# Mutations in a minibinder against 2-oxo-4-hydroxy-4-carboxy-5-ureidoimidazoline decarboxylase

The target was a bacterial 2-oxo-4-hydroxy-4-carboxy-5-ureidoimidazoline decarboxylase.

Target sequence: MKLQQFNQASAAEARTLIAHCVALEDWITALVAQRPYHTVERLLQRSDALARQWEGAVLSQALSAHPRIGERGQGRGKEVQLSAGEQSGVNADDDRLKQALHVGNIAYERRFGRVFLIRAKGRSGEEILAELHRRLDNDAQQEQQEALAQLREITLLRLKETFR

Starting binder sequence: STAKELYELVEFLAKELGIKDRKDEDILMWLIKLFVRRAKNNGGKVTKSLFEDFIYVLEKVFKKDEKELKKLFKKIAILFKNFLKKN

Here is the predicted structure of the unmutated complex.
Amino acid sequence: MKLQQFNQASAAEARTLIAHCVALEDWITALVAQRPYHTVERLLQRSDALARQWEGAVLSQALSAHPRIGERGQGRGKEVQLSAGEQSGVNADDDRLKQALHVGNIAYERRFGRVFLIRAKGRSGEEILAELHRRLDNDAQQEQQEALAQLREITLLRLKETFR
Amino acid sequence: STAKELYELVEFLAKELGIKDRKDEDILMWLIKLFVRRAKNNGGKVTKSLFEDFIYVLEKVFKKDEKELKKLFKKIAILFKNFLKKN
């Protein structure tokens, strides 16, 4: 998508063009309201600056449709399609890895009350499992900060791909 | 050895839970290793919260009734603590 299309769209249309990056209305609204952006780089910088203001309260909202790592979401929604592409490095046919991720996801959700969130693109399934085990040892505050950092990475990646 | 005692704990729980499938035994092994690691990182202590998390994950993963698992609580807790003292 061209940056000029985003800059010149109505506010309502512009929101629909970026809503897939993260399900956070305040971020979407602020990014749209600060148009125009002279370059994609400036758009990405502003996106990142807004995302660095996120606090733990946004995690439950942002994660409402996010599928678990190693488990494909059901249906044909845009979140399901994006997540499948982002997890393309995870071998879904590796039964050992799939089972370990299943147990880890349940343990993580029990401990922290939310879905385990990691930027999966560019990571192997083994790297994801290692991070899951490491982050299970975090205290609640540290894990909240790591989850927010991963949400920022995912959001930025999706925004970059939108304006490629 | 640590491996022998871990395997014995897995065999006990598999038997008590009626788990005979090799893949389900492997899942149980991963679960036990995960919670053993968390206990070791907490000074080797099995807190009430940690043990409740372990039981919750067992229930969810193996679709067992919480009341059924509560009958085994004392045995599981003793075995878990004994394993941690030796390893």

All structures and binding outcomes here were predicted by computation, and none was measured.

1. K23R + L31F came out far behind the starting design, the first baseline, in the prediction. In binder helix 2, Lys23 had only grazed target Gln99, while Leu31 had rested against target Val103. The mutant could not be placed reliably on the target. A rigid ring may have crowded Val103, though neither mutation was tested alone.

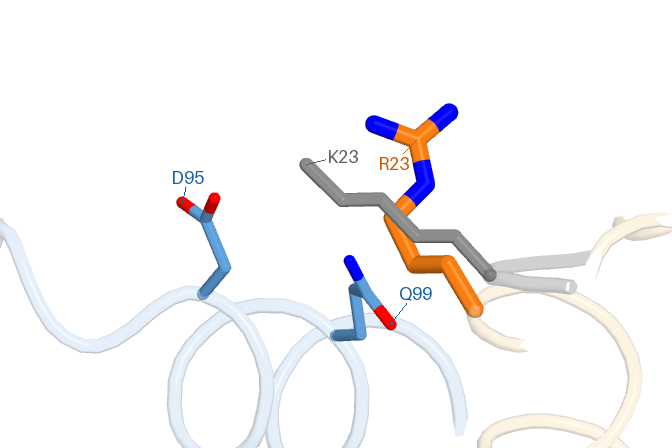
K23R near target Asp95 and Gln99, with the old side chain gray, the new one orange and target residues blue. Here and below, any dashes link polar atoms that lie close in one sampled model; the description keeps to bonds found in a majority of the models.

2. R38N + K60P gave a large predicted loss. Binder Arg38 had sat near the like charge of target Arg111, and Lys60 had lain against target Ile106. No convincing complex emerged. Proline lacks a backbone amide hydrogen and could have disturbed binder helix 3, but losing the arginine may have mattered as much.

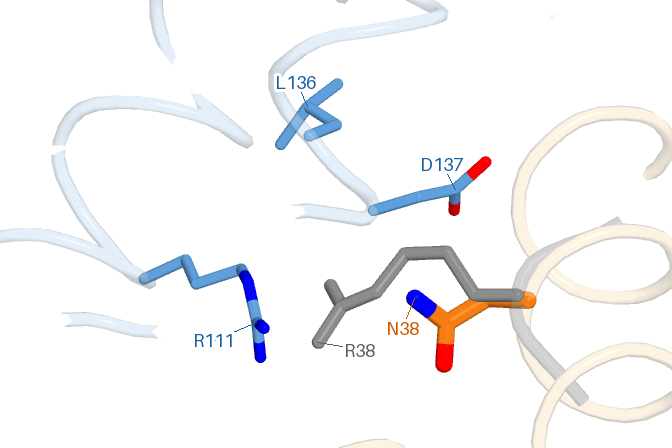
R38N, overlaid on the baseline pose, with target Arg111, Leu136 and Asp137.

3. With L31E + R37K, predicted affinity was far lower, and the binding mode was uncertain. Binder Arg37 had leaned on target His133, hydrogen-bonded to its backbone and formed a salt bridge with target Asp137. Lysine would struggle to do all that at once, and glutamate at position 31 would bring a charge against hydrophobic target Val103.

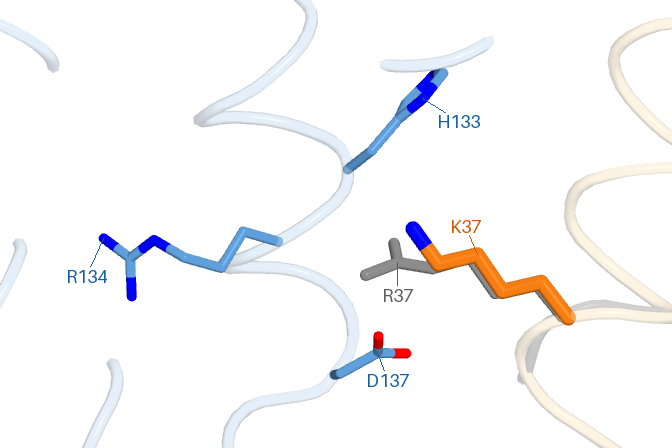
R37K, overlaid on the baseline pose, with target His133, Arg134 and Asp137.

4. L34F + E52K + Y56E fell far behind in the prediction. Binder Leu34 had nestled against target His133 and Leu136, while Tyr56 had lain along target Arg110, which binder Glu52 just brushed. Without a dependable model of the mutant, crowding at 34, charge reversal at 52 and the missing ring at 56 all remained possible causes.

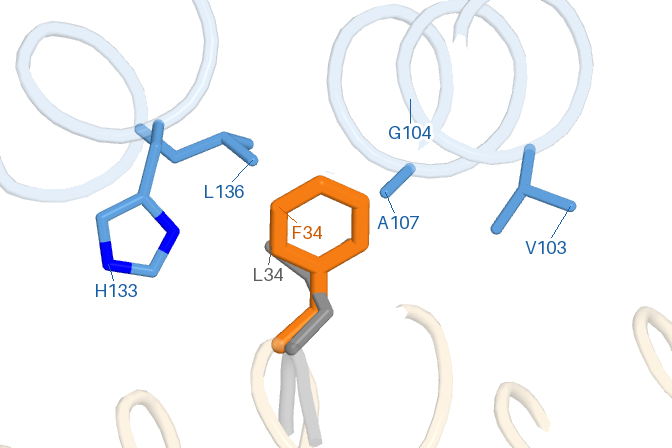
L34F among target Val103, Ala107, His133 and Leu136.

5. L34I + R38L produced a large predicted loss, with no settled placement for the binder. Isoleucine branches nearer the backbone than leucine and may have fitted target His133 and Leu136 less well. Leucine at 38 removed the positive charge beside target Arg111, but any relief of repulsion did not show in the outcome.

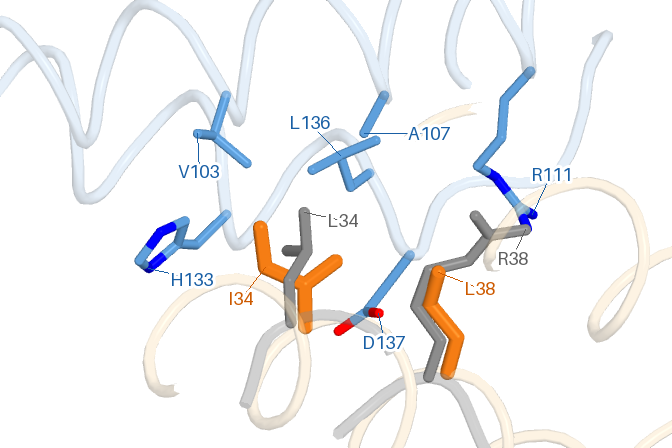
L34I and R38L with target Arg111, His133, Leu136 and Asp137.

6. I19L left predicted affinity about the same. This binder loop position made no consistent contact with the target as either residue, which probably explained its tolerance. Elsewhere, binder Val61 came against target Val103 without evident benefit, and the mutation was not kept.

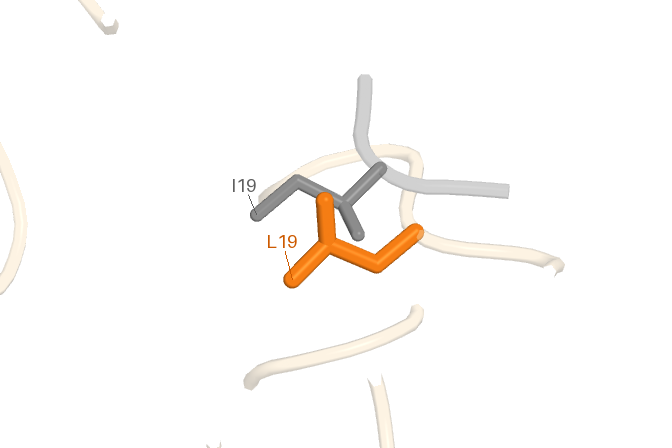
I19L, with no target residue near enough to be drawn.

7. K23G came out roughly level with the baseline in the prediction and was not carried forward. The glancing contact with target Gln99 disappeared, binder Val61 met target Val103, and binder Leu34 lost touch with target His133. The lysine side chain apparently contributed little.

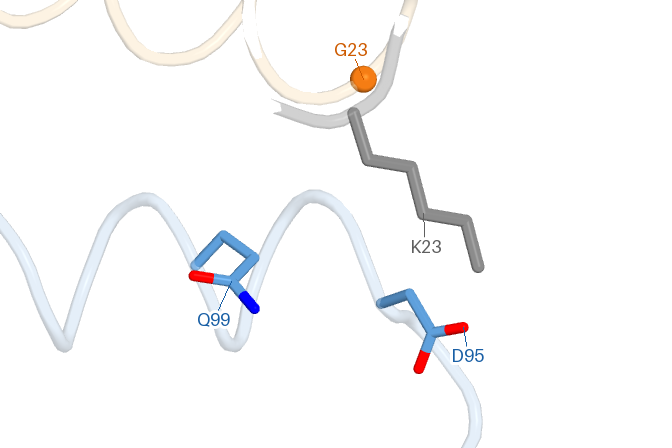
K23G near target Asp95 and Gln99.

8. For R38K, predicted affinity was far lower. The charge was conserved, yet the binder no longer docked convincingly. Arg38's proximity to target Arg111, nominally repulsive, did not explain this. Arginine's reach or its broad hydrogen-bonding group may have been needed, and its removal could have sufficed to sink designs 2 and 5.

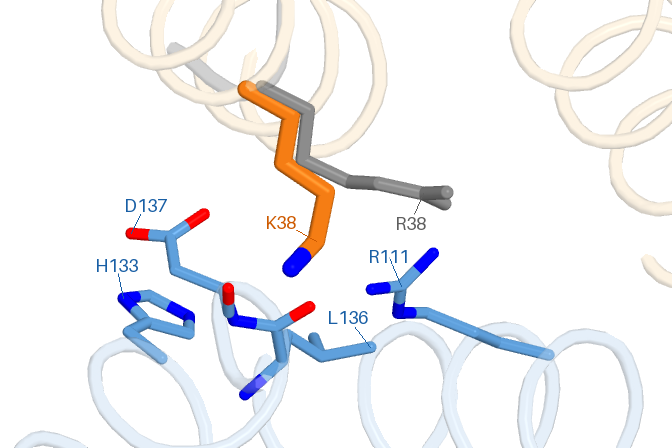
R38K, overlaid on the baseline pose, with target Arg111, His133, Leu136 and Asp137.

9. I27L + L34S brought a large predicted loss and left the complex poorly defined. Binder Ile27 had touched target Gln99, and leucine preserved its size and hydrophobicity. Serine at 34 seemed the likelier problem, being small and polar where leucine had covered target His133 and Leu136.

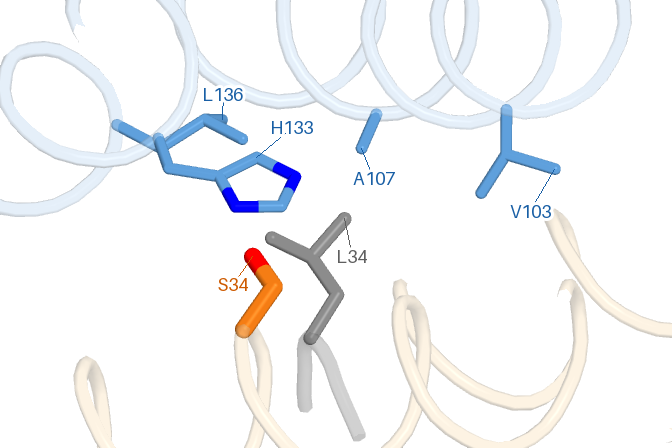
L34S with target Val103, Ala107, His133 and Leu136.

10. I27Y came out ahead in the prediction and became the baseline. Where isoleucine had reached only target Gln99, tyrosine also lay against His102 and Val103, a turn further along that target helix. Binder Trp30 picked up contact with Gln99 too. The broader coverage plausibly accounted for the gain.

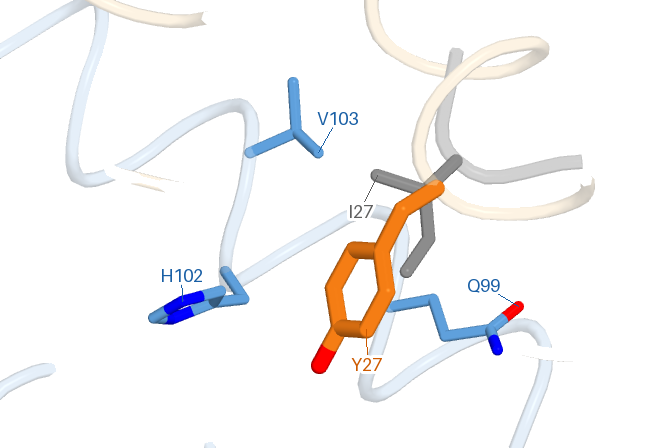
I27Y with target Gln99, His102 and Val103.

11. K60I fell far behind the new baseline in the prediction. Binder Lys60 had rested on target Ile106, presumably through its methylene chain, and the mutant had no trustworthy bound position. A hydrophobic neighbor was evidently not enough to favor isoleucine. Lysine's length, flexibility or charged tip may have been required.

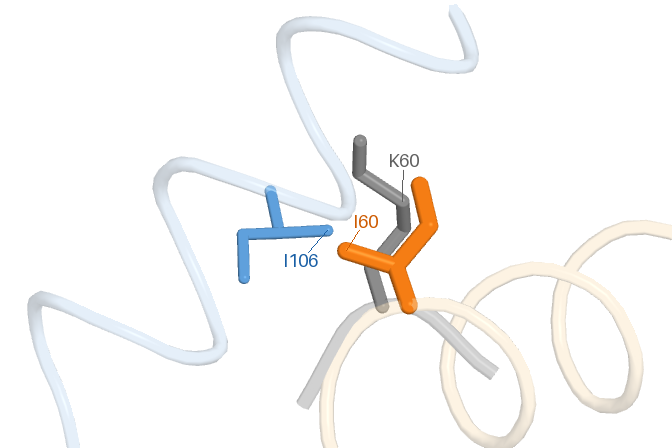
K60I, overlaid on the baseline pose, with target Ile106.

12. Predicted affinity was far lower for L31F + R37K + R38Y. The mutations altered the binder residue against target Val103, the link to target His133 and Asp137, and the arginine near target Arg111. No clear arrangement resulted. Given design 8, replacing Arg38 might alone have been enough, so little could be concluded about the other two.

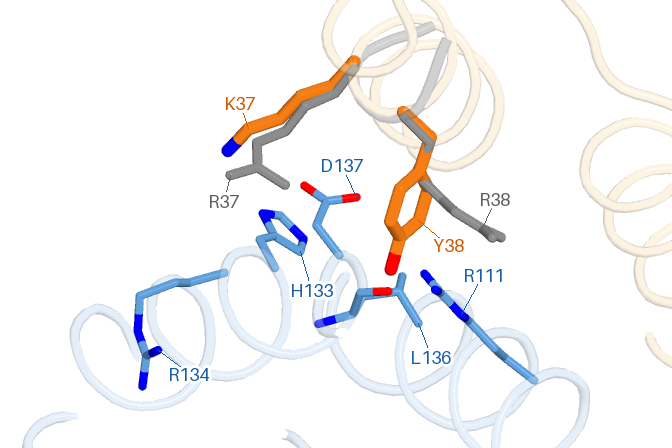
R37K and R38Y, overlaid on the baseline pose, with target Arg111, His133 and Asp137.

13. Y27L + W30F + K40R gave a predicted gain, and all three entered the baseline. Binder Leu27 kept target Gln99 but gave up His102 and Val103. Phe30 covered target Arg96, Gln99 and Ala100, as tryptophan had, while position 40 had no lasting target contact before or after. The smaller ring may have seated more comfortably, but the contacts offered no clear explanation.

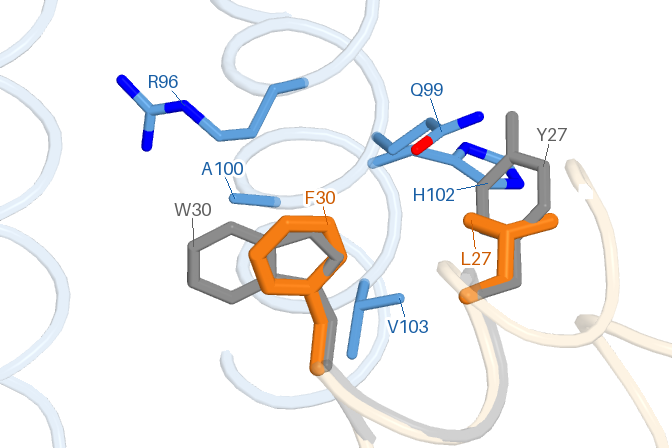
W30F and Y27L with target Arg96, Gln99, Ala100, His102 and Val103.

14. F35L + Y56V came out far behind in the prediction. Binder Phe35 had reached target Ala107, a contact that leucine did not maintain, whereas Val56 still touched target Arg110. Reaching a residue as small as alanine may take a large side chain, although the reduced bulk at 56 could also have contributed.

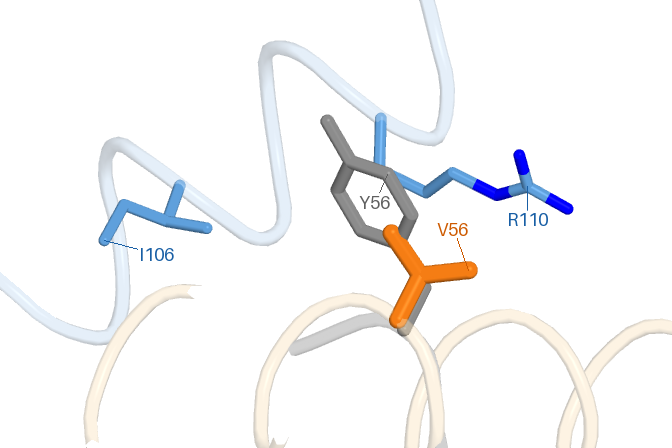
Y56V with target Ile106 and Arg110.

15. A large predicted loss followed L34Y + Y56R, and the binder's position became uncertain. Tyrosine may have been too bulky for the site at target His133 and Leu136, while arginine at 56 would face the like charge of target Arg110. Either could have been responsible.

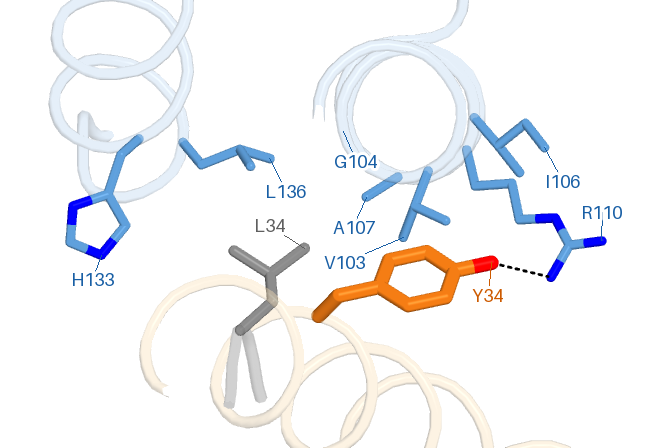
L34Y among target Val103, Ala107, Arg110, His133 and Leu136.

16. With L31Q + R37M, predicted affinity was much lower, and no reliable complex was obtained. Methionine could not reproduce the salt bridge from binder Arg37 to target Asp137, and glutamine would set a polar amide against target Val103. As in design 3, the effects of the two positions could not be separated.

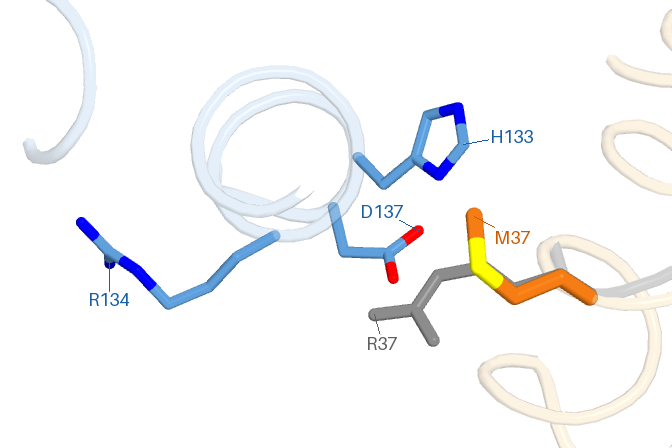
R37M, overlaid on the baseline pose, with target His133, Arg134 and Asp137.

17. V57E landed far behind the baseline in the prediction. Val57, in binder helix 3, had fitted against target Ile106 and Ala107, and the mutant found no well-defined way to bind. The likely cost was stripping water from a carboxylate against two side chains that offered it no polar partner.

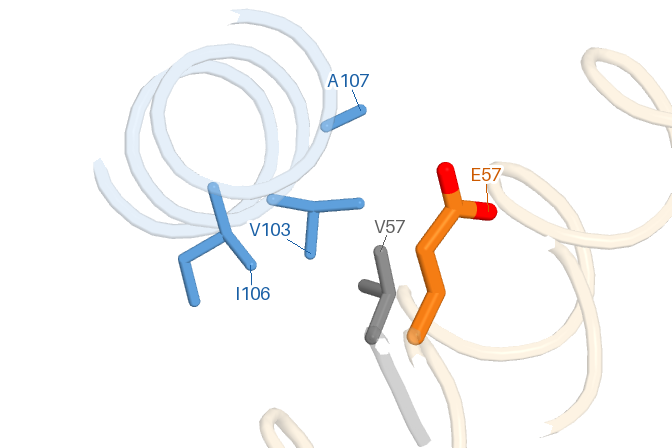
V57E with target Val103, Ile106 and Ala107.

18. L31A + A77L gave higher predicted affinity and became the baseline. Binder Ala31 only skimmed target Val103, but Phe30 now reached that valine, and binder Arg38 gained a salt bridge to target Asp137. Position 77, in binder helix 4, made no regular target contact in either form. Trimming residue 31 may have let helix 2 settle differently, or Leu77 may have helped the binder's own fold.

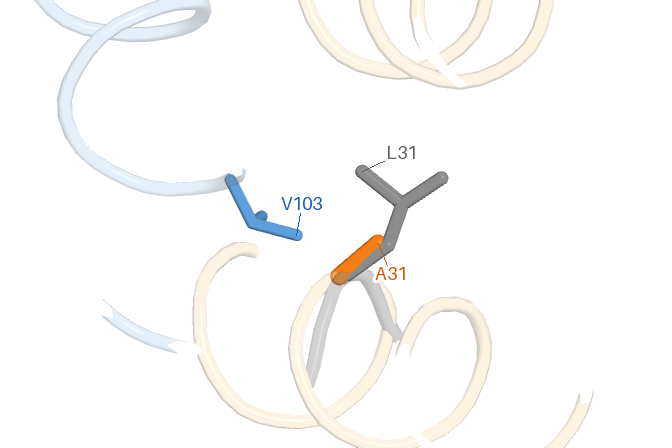
L31A with target Val103.

Design 18 was the best overall and came out far ahead of the start in the prediction. It carried I27L + W30F + L31A + K40R + A77L, and its interface was modelled with confidence.

Final binder sequence: STAKELYELVEFLAKELGIKDRKDEDLLMFAIKLFVRRARNNGGKVTKSLFEDFIYVLEKVFKKDEKELKKLFKKILILFKNFLKKN

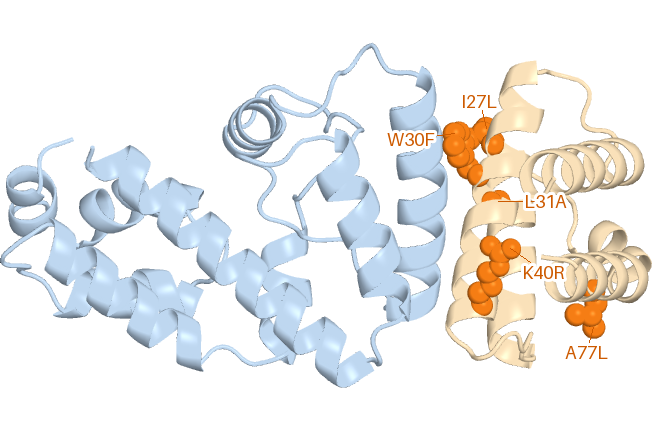
The final complex, with the target pale blue, the binder pale orange and side chains that differ from the start as orange spheres.

The predictions favored a binder that laid hydrophobic side chains along the target from Gln99 to Arg110, with charge pairs around them. On binder helix 2, that meant leucine or tyrosine at 27 against target Gln99, an aromatic ring at 30 over target Arg96 to Val103, Leu34 against target His133 and Leu136, and Phe35 on target Ala107. Alanine sufficed at 31 in the final design. On helix 3, Tyr56, Val57 and the long chain of Lys60 together covered target Ile106, Ala107 and Arg110.

The favored polar contacts converged on target Asp137, which was held by binder Arg37, Arg38 and Asn41. Binder Asp26 and Asp53 paired with target Arg96 and Arg110, respectively, though these aspartates and Asn41 were never varied.

The clearest things to avoid, each a large predicted loss alone, were lysine at 38, glutamate at 57 and isoleucine at 60. Replacing Leu34, Phe35, Arg37 or Tyr56, or putting an aromatic or polar residue at 31, was also disfavored, but that evidence came only from combined mutations.